The most distinctive residue of this site was a helical tryptophan on the target, a glycosyltransferase family 1 protein from Cyanophyceae. The binder was a nanobody.

Target sequence: MPYFLQPFPGDKERSIDLHSRISVSGSGWYRVMRQDAFDKLSSLEQHFKIACRGFVPKKQYLQELFSSKLCFSPFGYGEVCWRDFEAMMTGSLLLKPDMSHLDCYPNVFQPYQTYIPLSWDLSDLDEKVDYYLRHPDERETITRQAFQSMANYFQEQSFPQDSQPFLHRLKLV

Starting nanobody: DVQLVESGGGLVQPGGSLRLSCAASESISSDVYMAWYRQGPGEQRELVAVISSAGNTAYADSVKGRFTISRDNAKNMVYLLMSNLRPEDTAVYYCNRNGRAPWGQGTQVTVSS

Folding the sequences together gives this model.
Amino acid sequence: MPYFLQPFPGDKERSIDLHSRISVSGSGWYRVMRQDAFDKLSSLEQHFKIACRGFVPKKQYLQELFSSKLCFSPFGYGEVCWRDFEAMMTGSLLLKPDMSHLDCYPNVFQPYQTYIPLSWDLSDLDEKVDYYLRHPDERETITRQAFQSMANYFQEQSFPQDSQPFLHRLKLV
Amino acid sequence: DVQLVESGGGLVQPGGSLRLSCAASESISSDVYMAWYRQGPGEQRELVAVISSAGNTAYADSVKGRFTISRDNAKNMVYLLMSNLRPEDTAVYYCNRNGRAPWGQGTQVTVSS
């Protein structure tokens, strides 16, 4: 059954505080942005249970996201990443550098409603991680809205499981 | 508008060194990314080096090991130390904020025997 047709997964029994398995390979702006992100994640490991190091198979990656309270998604080669949609569909709270400069389509990125915007230098990551770990009701309100936004989009598009390029890009089918 | 003024270019022999400077008219401490680009005759502008406010850097493959980008936020300066210069490095060099317009006049580097 497709991921987006499942009931909202909820926030219960999530043993991982923060999920952010990112690569720092590549060049140019991508390399620098990912290195800044990885350095910040390394500093946070002393205080939180973080899934951030190494590669895991896709099935384990998704199982980890279902077990994660928060997901940090730095920019990649574009502002929108596969991780963003995986967080929304698994019920992990998405923390991501501020997207307000973009006119996204579909626009599922609404600050403090579907994701938590971060400053681009990530100076507020520690504070926002700590805050949303300590406020589970507020966290679940946002993750539920994010999940509903994704489900509404797919329903409105009359979404066939195996044929839309968008789903193949997201690898949800 | 923040103005960026590049300087330090010139004519240099192969194997030589130059230090480019970029003076900003306003504080750069809030600029997360500062970069050097270059544009050779008839070519598109290409990224040469980038530095984040955290101090992490990346370089084009063609300049790795020869060029070093640095920034001094207190002086509102960005630098490019260029060593072991090659004729292929001949270009106008531009300092830039986040890879976006506006662009300055740049500084010409010519590597020729």

Every structure and binding outcome here was a computer prediction, not a measurement. Numbering is sequential along each chain, rather than by an antibody scheme.

That tryptophan, W29, began against binder Y33, A35, Y37 and V50, with the framework residue Y37 also hydrogen bonding to it. Each variant was compared with the parent sequence, meaning the best design up to that point.

## Variant 1: V32I/Y33F

The binder was changed by V32I/Y33F, and predicted binding was impaired. In the parent's CDR1, V32 lay against target W120 and D121, and Y33 against target W29, V32 and M33. The variant could not be placed reliably, so either the extra methyl group or the missing hydroxyl might have been responsible.

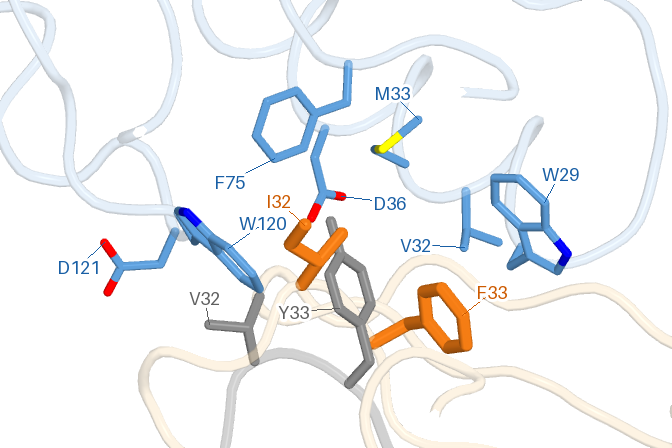
V32I/Y33F near target W29, V32, M33, W120 and D121, with old side chains gray, new ones orange and target residues blue. Each close-up shows one of several predicted models, with close polar atoms joined by dashes; a bond that most other predictions lack is treated as absent in the text.

## Variant 2: Y33T/S52D

Carrying Y33T/S52D, the binder was predicted to bind far more weakly than the parent. No dependable pose emerged. Threonine probably could not cover the hydrophobic patch under Y33, while in CDR2 an aspartate replaced the serine that hydrogen bonded to target D36, potentially bringing like charges together.

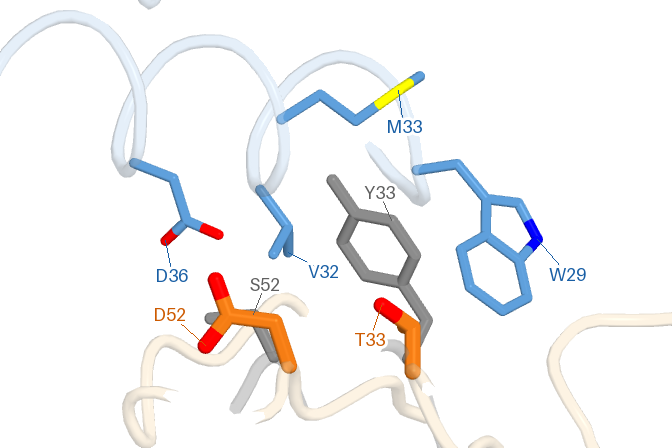
Y33T/S52D laid onto the parent's pose, with target W29, V32, M33 and D36.

## Variant 3: Y33F/S52N

Y33F/S52N produced much weaker modelled binding. Both mutations looked mild, since phenylalanine keeps the ring and asparagine can still donate a hydrogen bond. With no trustworthy pose, I could only infer that the tyrosine hydroxyl, serine's short reach to target D36, or both mattered.

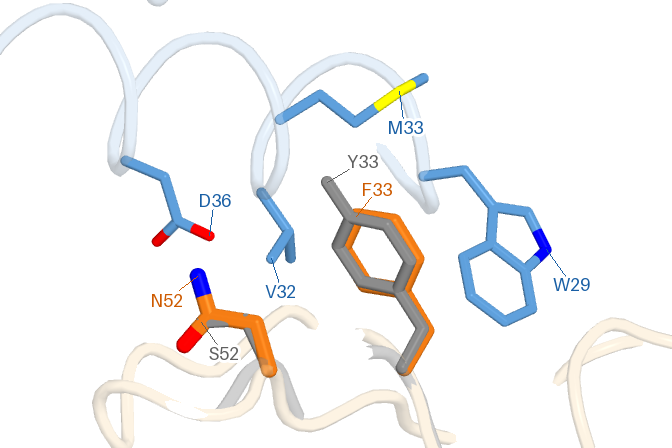
Y33F/S52N overlaid on the parent's pose, beside target W29, V32, M33 and D36.

## Variant 4: D31N/A58D

With D31N/A58D, what followed was a gain in predicted binding. Position 31 in CDR1 made no consistent contact before or after. In CDR2, A58 had rested on target G28, whereas D58 hydrogen bonded to that glycine's backbone and formed a salt bridge with target R31. This was a plausible source of the gain, though removing the charge at binder position 31 could also have helped. The variant became the parent sequence.

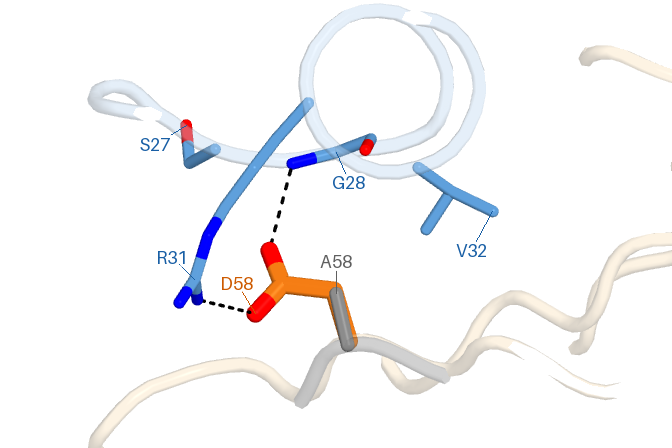
A58D with target S27, G28, R31 and V32.

## Variant 5: Y33H/V50Y

The Y33H/V50Y binder was greatly impaired in computed binding. In this parent, Y33 contacted target V32 and M33, and V50 in CDR2 sat against target G28 and W29. The new complex was too uncertain to read, but histidine offers less hydrophobic surface, and tyrosine may have overfilled the valine's space.

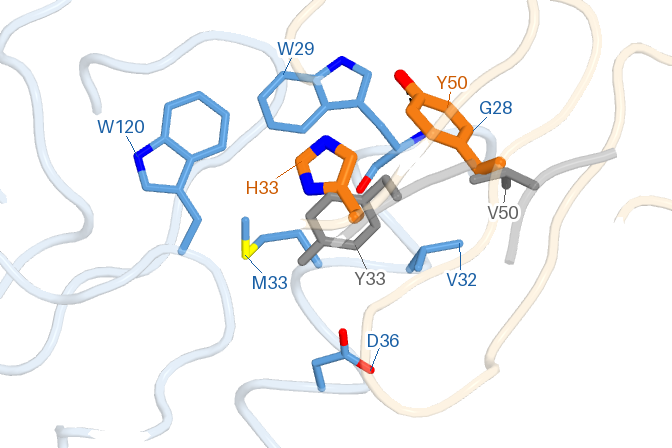
Y33H/V50Y among target G28, W29, V32, M33, D36 and W120.

## Variant 6: N31Y/S53R

N31Y/S53R gave far weaker predicted binding. N31 had no regular partner, and S53 in CDR2 only grazed target D121. An arginine near that aspartate might have paired with it, but no credible pose resulted, and the parent's sparse contacts here did not explain the loss.

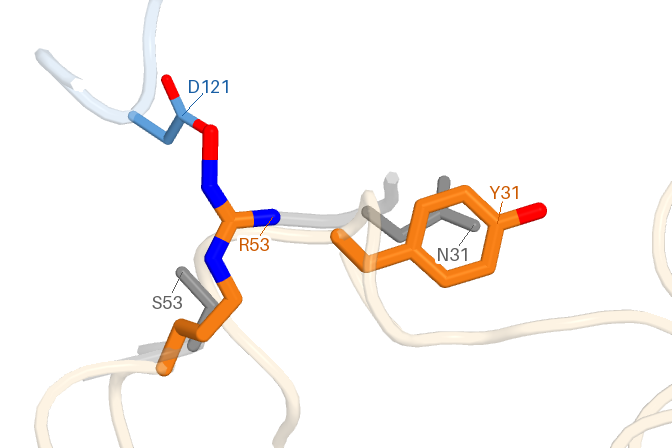
N31Y/S53R in relation to target D121.

## Variant 7: V50T/D58E

After V50T/D58E, modelled binding dropped sharply. Threonine put a hydroxyl where valine had met target G28 and W29. Glutamate kept the charge but added length, perhaps disturbing the bonds to the target's G28 backbone and R31. Without a settled pose, both explanations remained guesses.

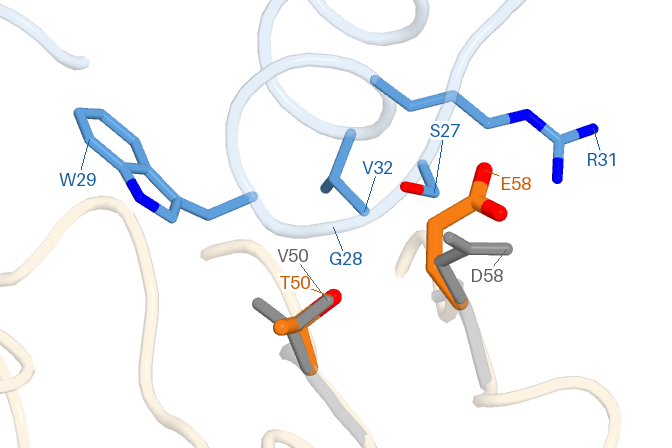
V50T/D58E placed on the parent's pose, with target S27, G28, W29, R31 and V32.

## Variant 8: S52A/A54S

Carrying S52A/A54S, the binder was predicted to be weaker. A52 lost the hydrogen bond to target D36, while S54, replacing a CDR2 alanine that had hardly reached D36, picked one up. However, binder V50 and D58 lost their respective packing and hydrogen bond with target G28, and N56 lost its bond to target D39. Moving the hydroxyl seemed to unsettle the rest of the loop.

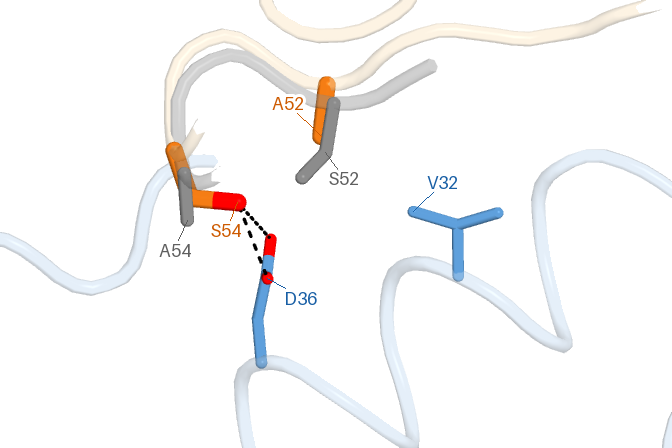
S52A/A54S next to target V32 and D36.

## Variant 9: S53Y/T57W

S53Y/T57W left predicted binding about the same. Despite their bulk, the new CDR2 aromatics only skimmed target D121 and V32 respectively, as the smaller residues had, suggesting that they lay at the rim. Binder R100 in CDR3 gained a salt bridge with target E79, without net benefit. The parent was kept.

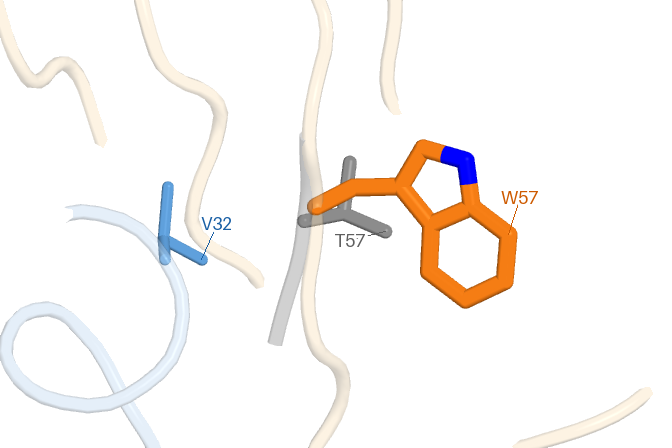
T57W alongside target V32.

## Variant 10: N56I/D58Y

The binder received N56I/D58Y, and a large loss of computed binding followed. N56 in CDR2 had lain against target Q35 and hydrogen bonded to D36 and D39, bonds an isoleucine side chain cannot make. Tyrosine also replaced the charged partner of target R31 with a bulky ring. The variant's placement was unresolved.

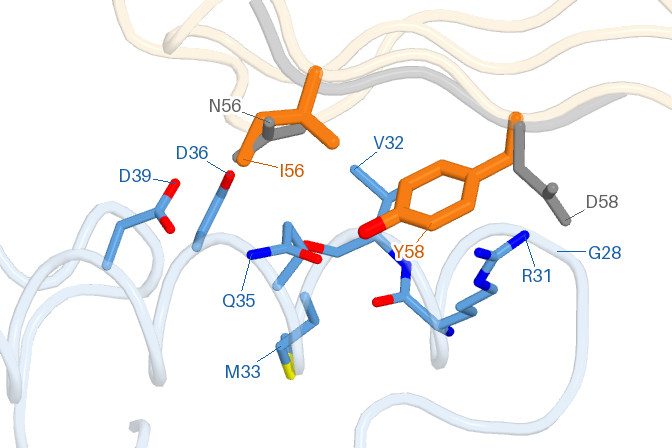
N56I/D58Y superposed on the parent's pose, near target G28, R31, Q35, D36 and D39.

## Variant 11: N56H/D58T

With N56H/D58T, the binder was much worse than the parent in predicted binding, and again lacked a reliable pose. Histidine can donate hydrogen bonds, but its ring may not have matched asparagine's fit to target D36 and D39. Threonine could not retain the salt bridge to target R31.

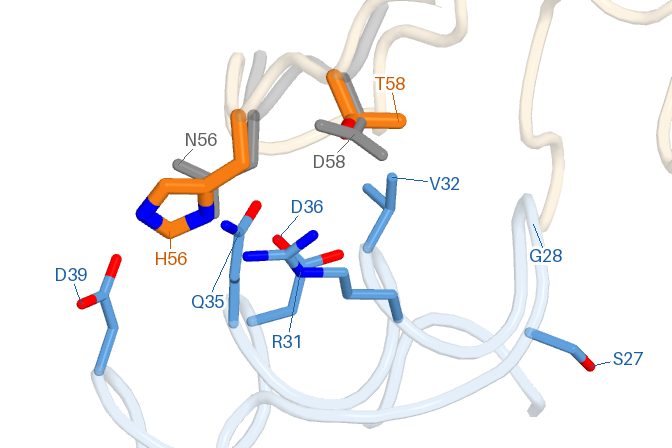
N56H/D58T with target G28, R31, Q35, D36 and D39.

## Variant 12: I28S/S30D

I28S/S30D produced tighter modelled binding. Neither CDR1 position touched the target consistently, before or after, and the only addition was binder D58 packing against target G28. The contacts did little to explain the gain, although a change in loop shape was possible. Both mutations entered the parent sequence.

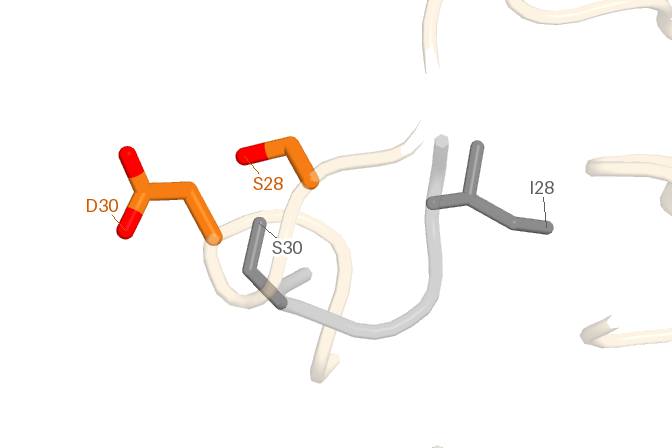
I28S/S30D, with the old binder laid onto the new pose and no target residue close enough to draw.

## Variant 13: Y33N/S53T

Y33N/S53T was followed by a steep fall in predicted binding. N33 kept contact with target W29 but lost the tyrosine's hold on target V32 and M33, and binder V32 left target W120 and D121. T53 now hydrogen bonded to target D36 and rested on D121, while binder S52 and N56 reached target V32. These additions apparently could not replace the lost CDR1 packing.

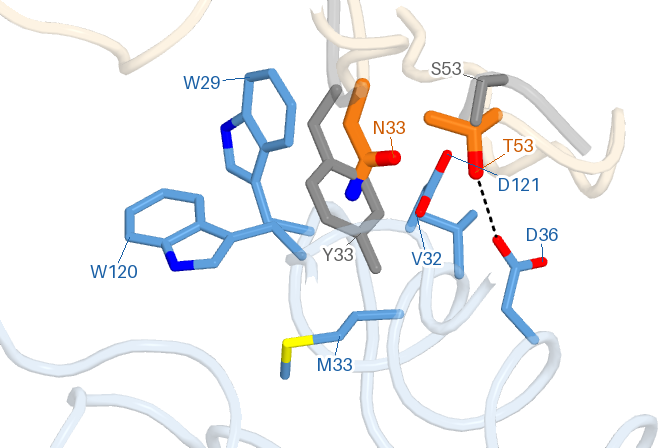
Y33N/S53T amid target W29, V32, M33, D36, W120 and D121.

## Variant 14: V32L/S52G

Bearing V32L/S52G, the binder was severely impaired in computed binding. L32 still lay against target W120 and D121, as valine had, but G52 lost the hydrogen bond to target D36 and only brushed the helix. That bond, along with glycine's flexibility, was the likelier cause, though leucine could not be cleared.

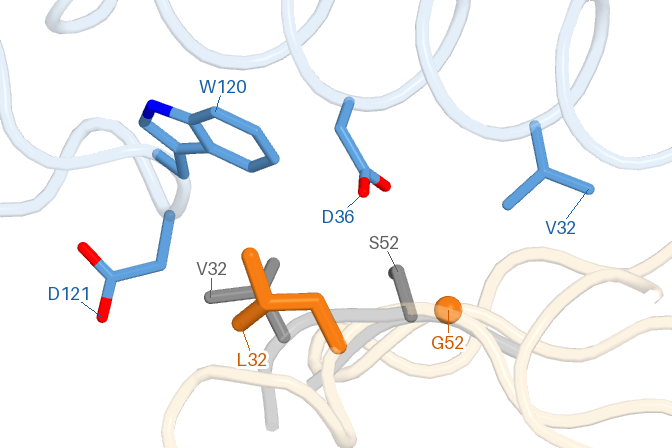
V32L/S52G with target V32, D36, W120 and D121.

## Variant 15: S52M/N56K

S52M/N56K yielded far weaker predicted binding, with no convincing pose. Both short hydrogen-bonding partners of target D36 were replaced by long side chains. Lysine's charge should have suited target D36 and D39, so size and geometry may have mattered more than charge.

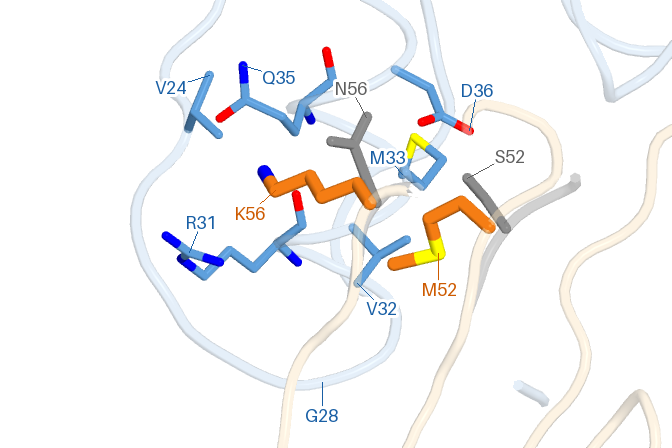
S52M/N56K mapped onto the parent's pose, near target V32, M33, Q35 and D36.

## Variant 16: D58A/G99K

The binder was changed by D58A/G99K, and predicted binding improved. In this parent, D58 contacted target S27 and G28, bonding to the G28 backbone, while the restored alanine simply packed against G28 and R31. In CDR3, G99 had no lasting contact, but K99 lay along target W29 and M33 and hydrogen bonded to the backbone of target Y77. Binder L47 in the framework also gained contact with target G28 and W29, and R100 with target H101.

Lysine's long hydrocarbon stem and polar tip plausibly suited this spot, although neither mutation was tested alone. Both were kept.

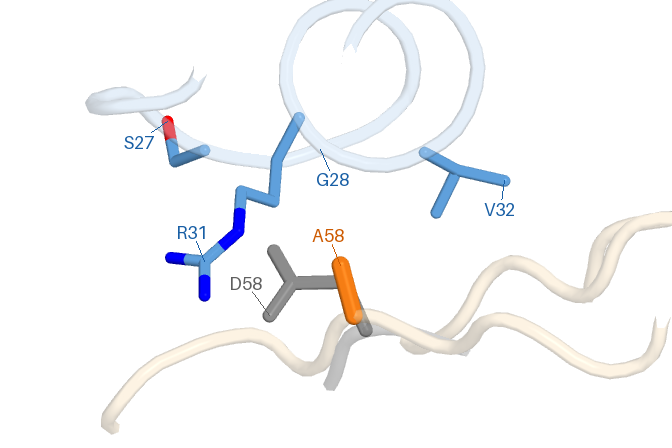
D58A with target S27, G28, R31 and V32.

## The resulting design

Variant 16 was the best overall, with a confidently modelled interface and far better predicted binding than the start. Its net mutations were I28S/S30D/D31N/G99K.

Final nanobody: DVQLVESGGGLVQPGGSLRLSCAASESSSDNVYMAWYRQGPGEQRELVAVISSAGNTAYADSVKGRFTISRDNAKNMVYLLMSNLRPEDTAVYYCNRNKRAPWGQGTQVTVSS

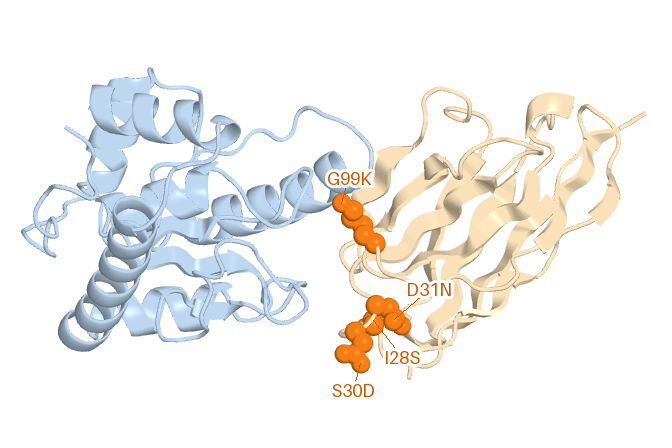
The whole final complex, with the target pale blue, the binder pale orange and side chains that differ from the start as orange spheres.

## What this target wants

The predictions favored enclosing target W29 and its neighbors G28, V32 and M33 with binder Y33, A35, Y37, L47 and V50, plus a long, polar-tipped residue such as K99. On the adjoining loops, binder V32 and N98 met target W120, and R100 paired with target E79.

At target D36 and D39, the predictions favored short, neutral hydrogen-bond donors, namely binder S52 and N56. Position 58 worked as alanine or aspartate beside target G28 and R31, so its salt bridge appeared optional. Aromatics were tolerated together at binder positions 53 and 57 without benefit, and S28, N31 and D30 came in with predicted gains despite making no regular contact.

The changes to avoid were replacements of binder V32, Y33, V50, S52 or N56, even conservative ones, since every variant that altered them lost predicted binding. All were double mutants, so the individual cost of each mutation remained an inference.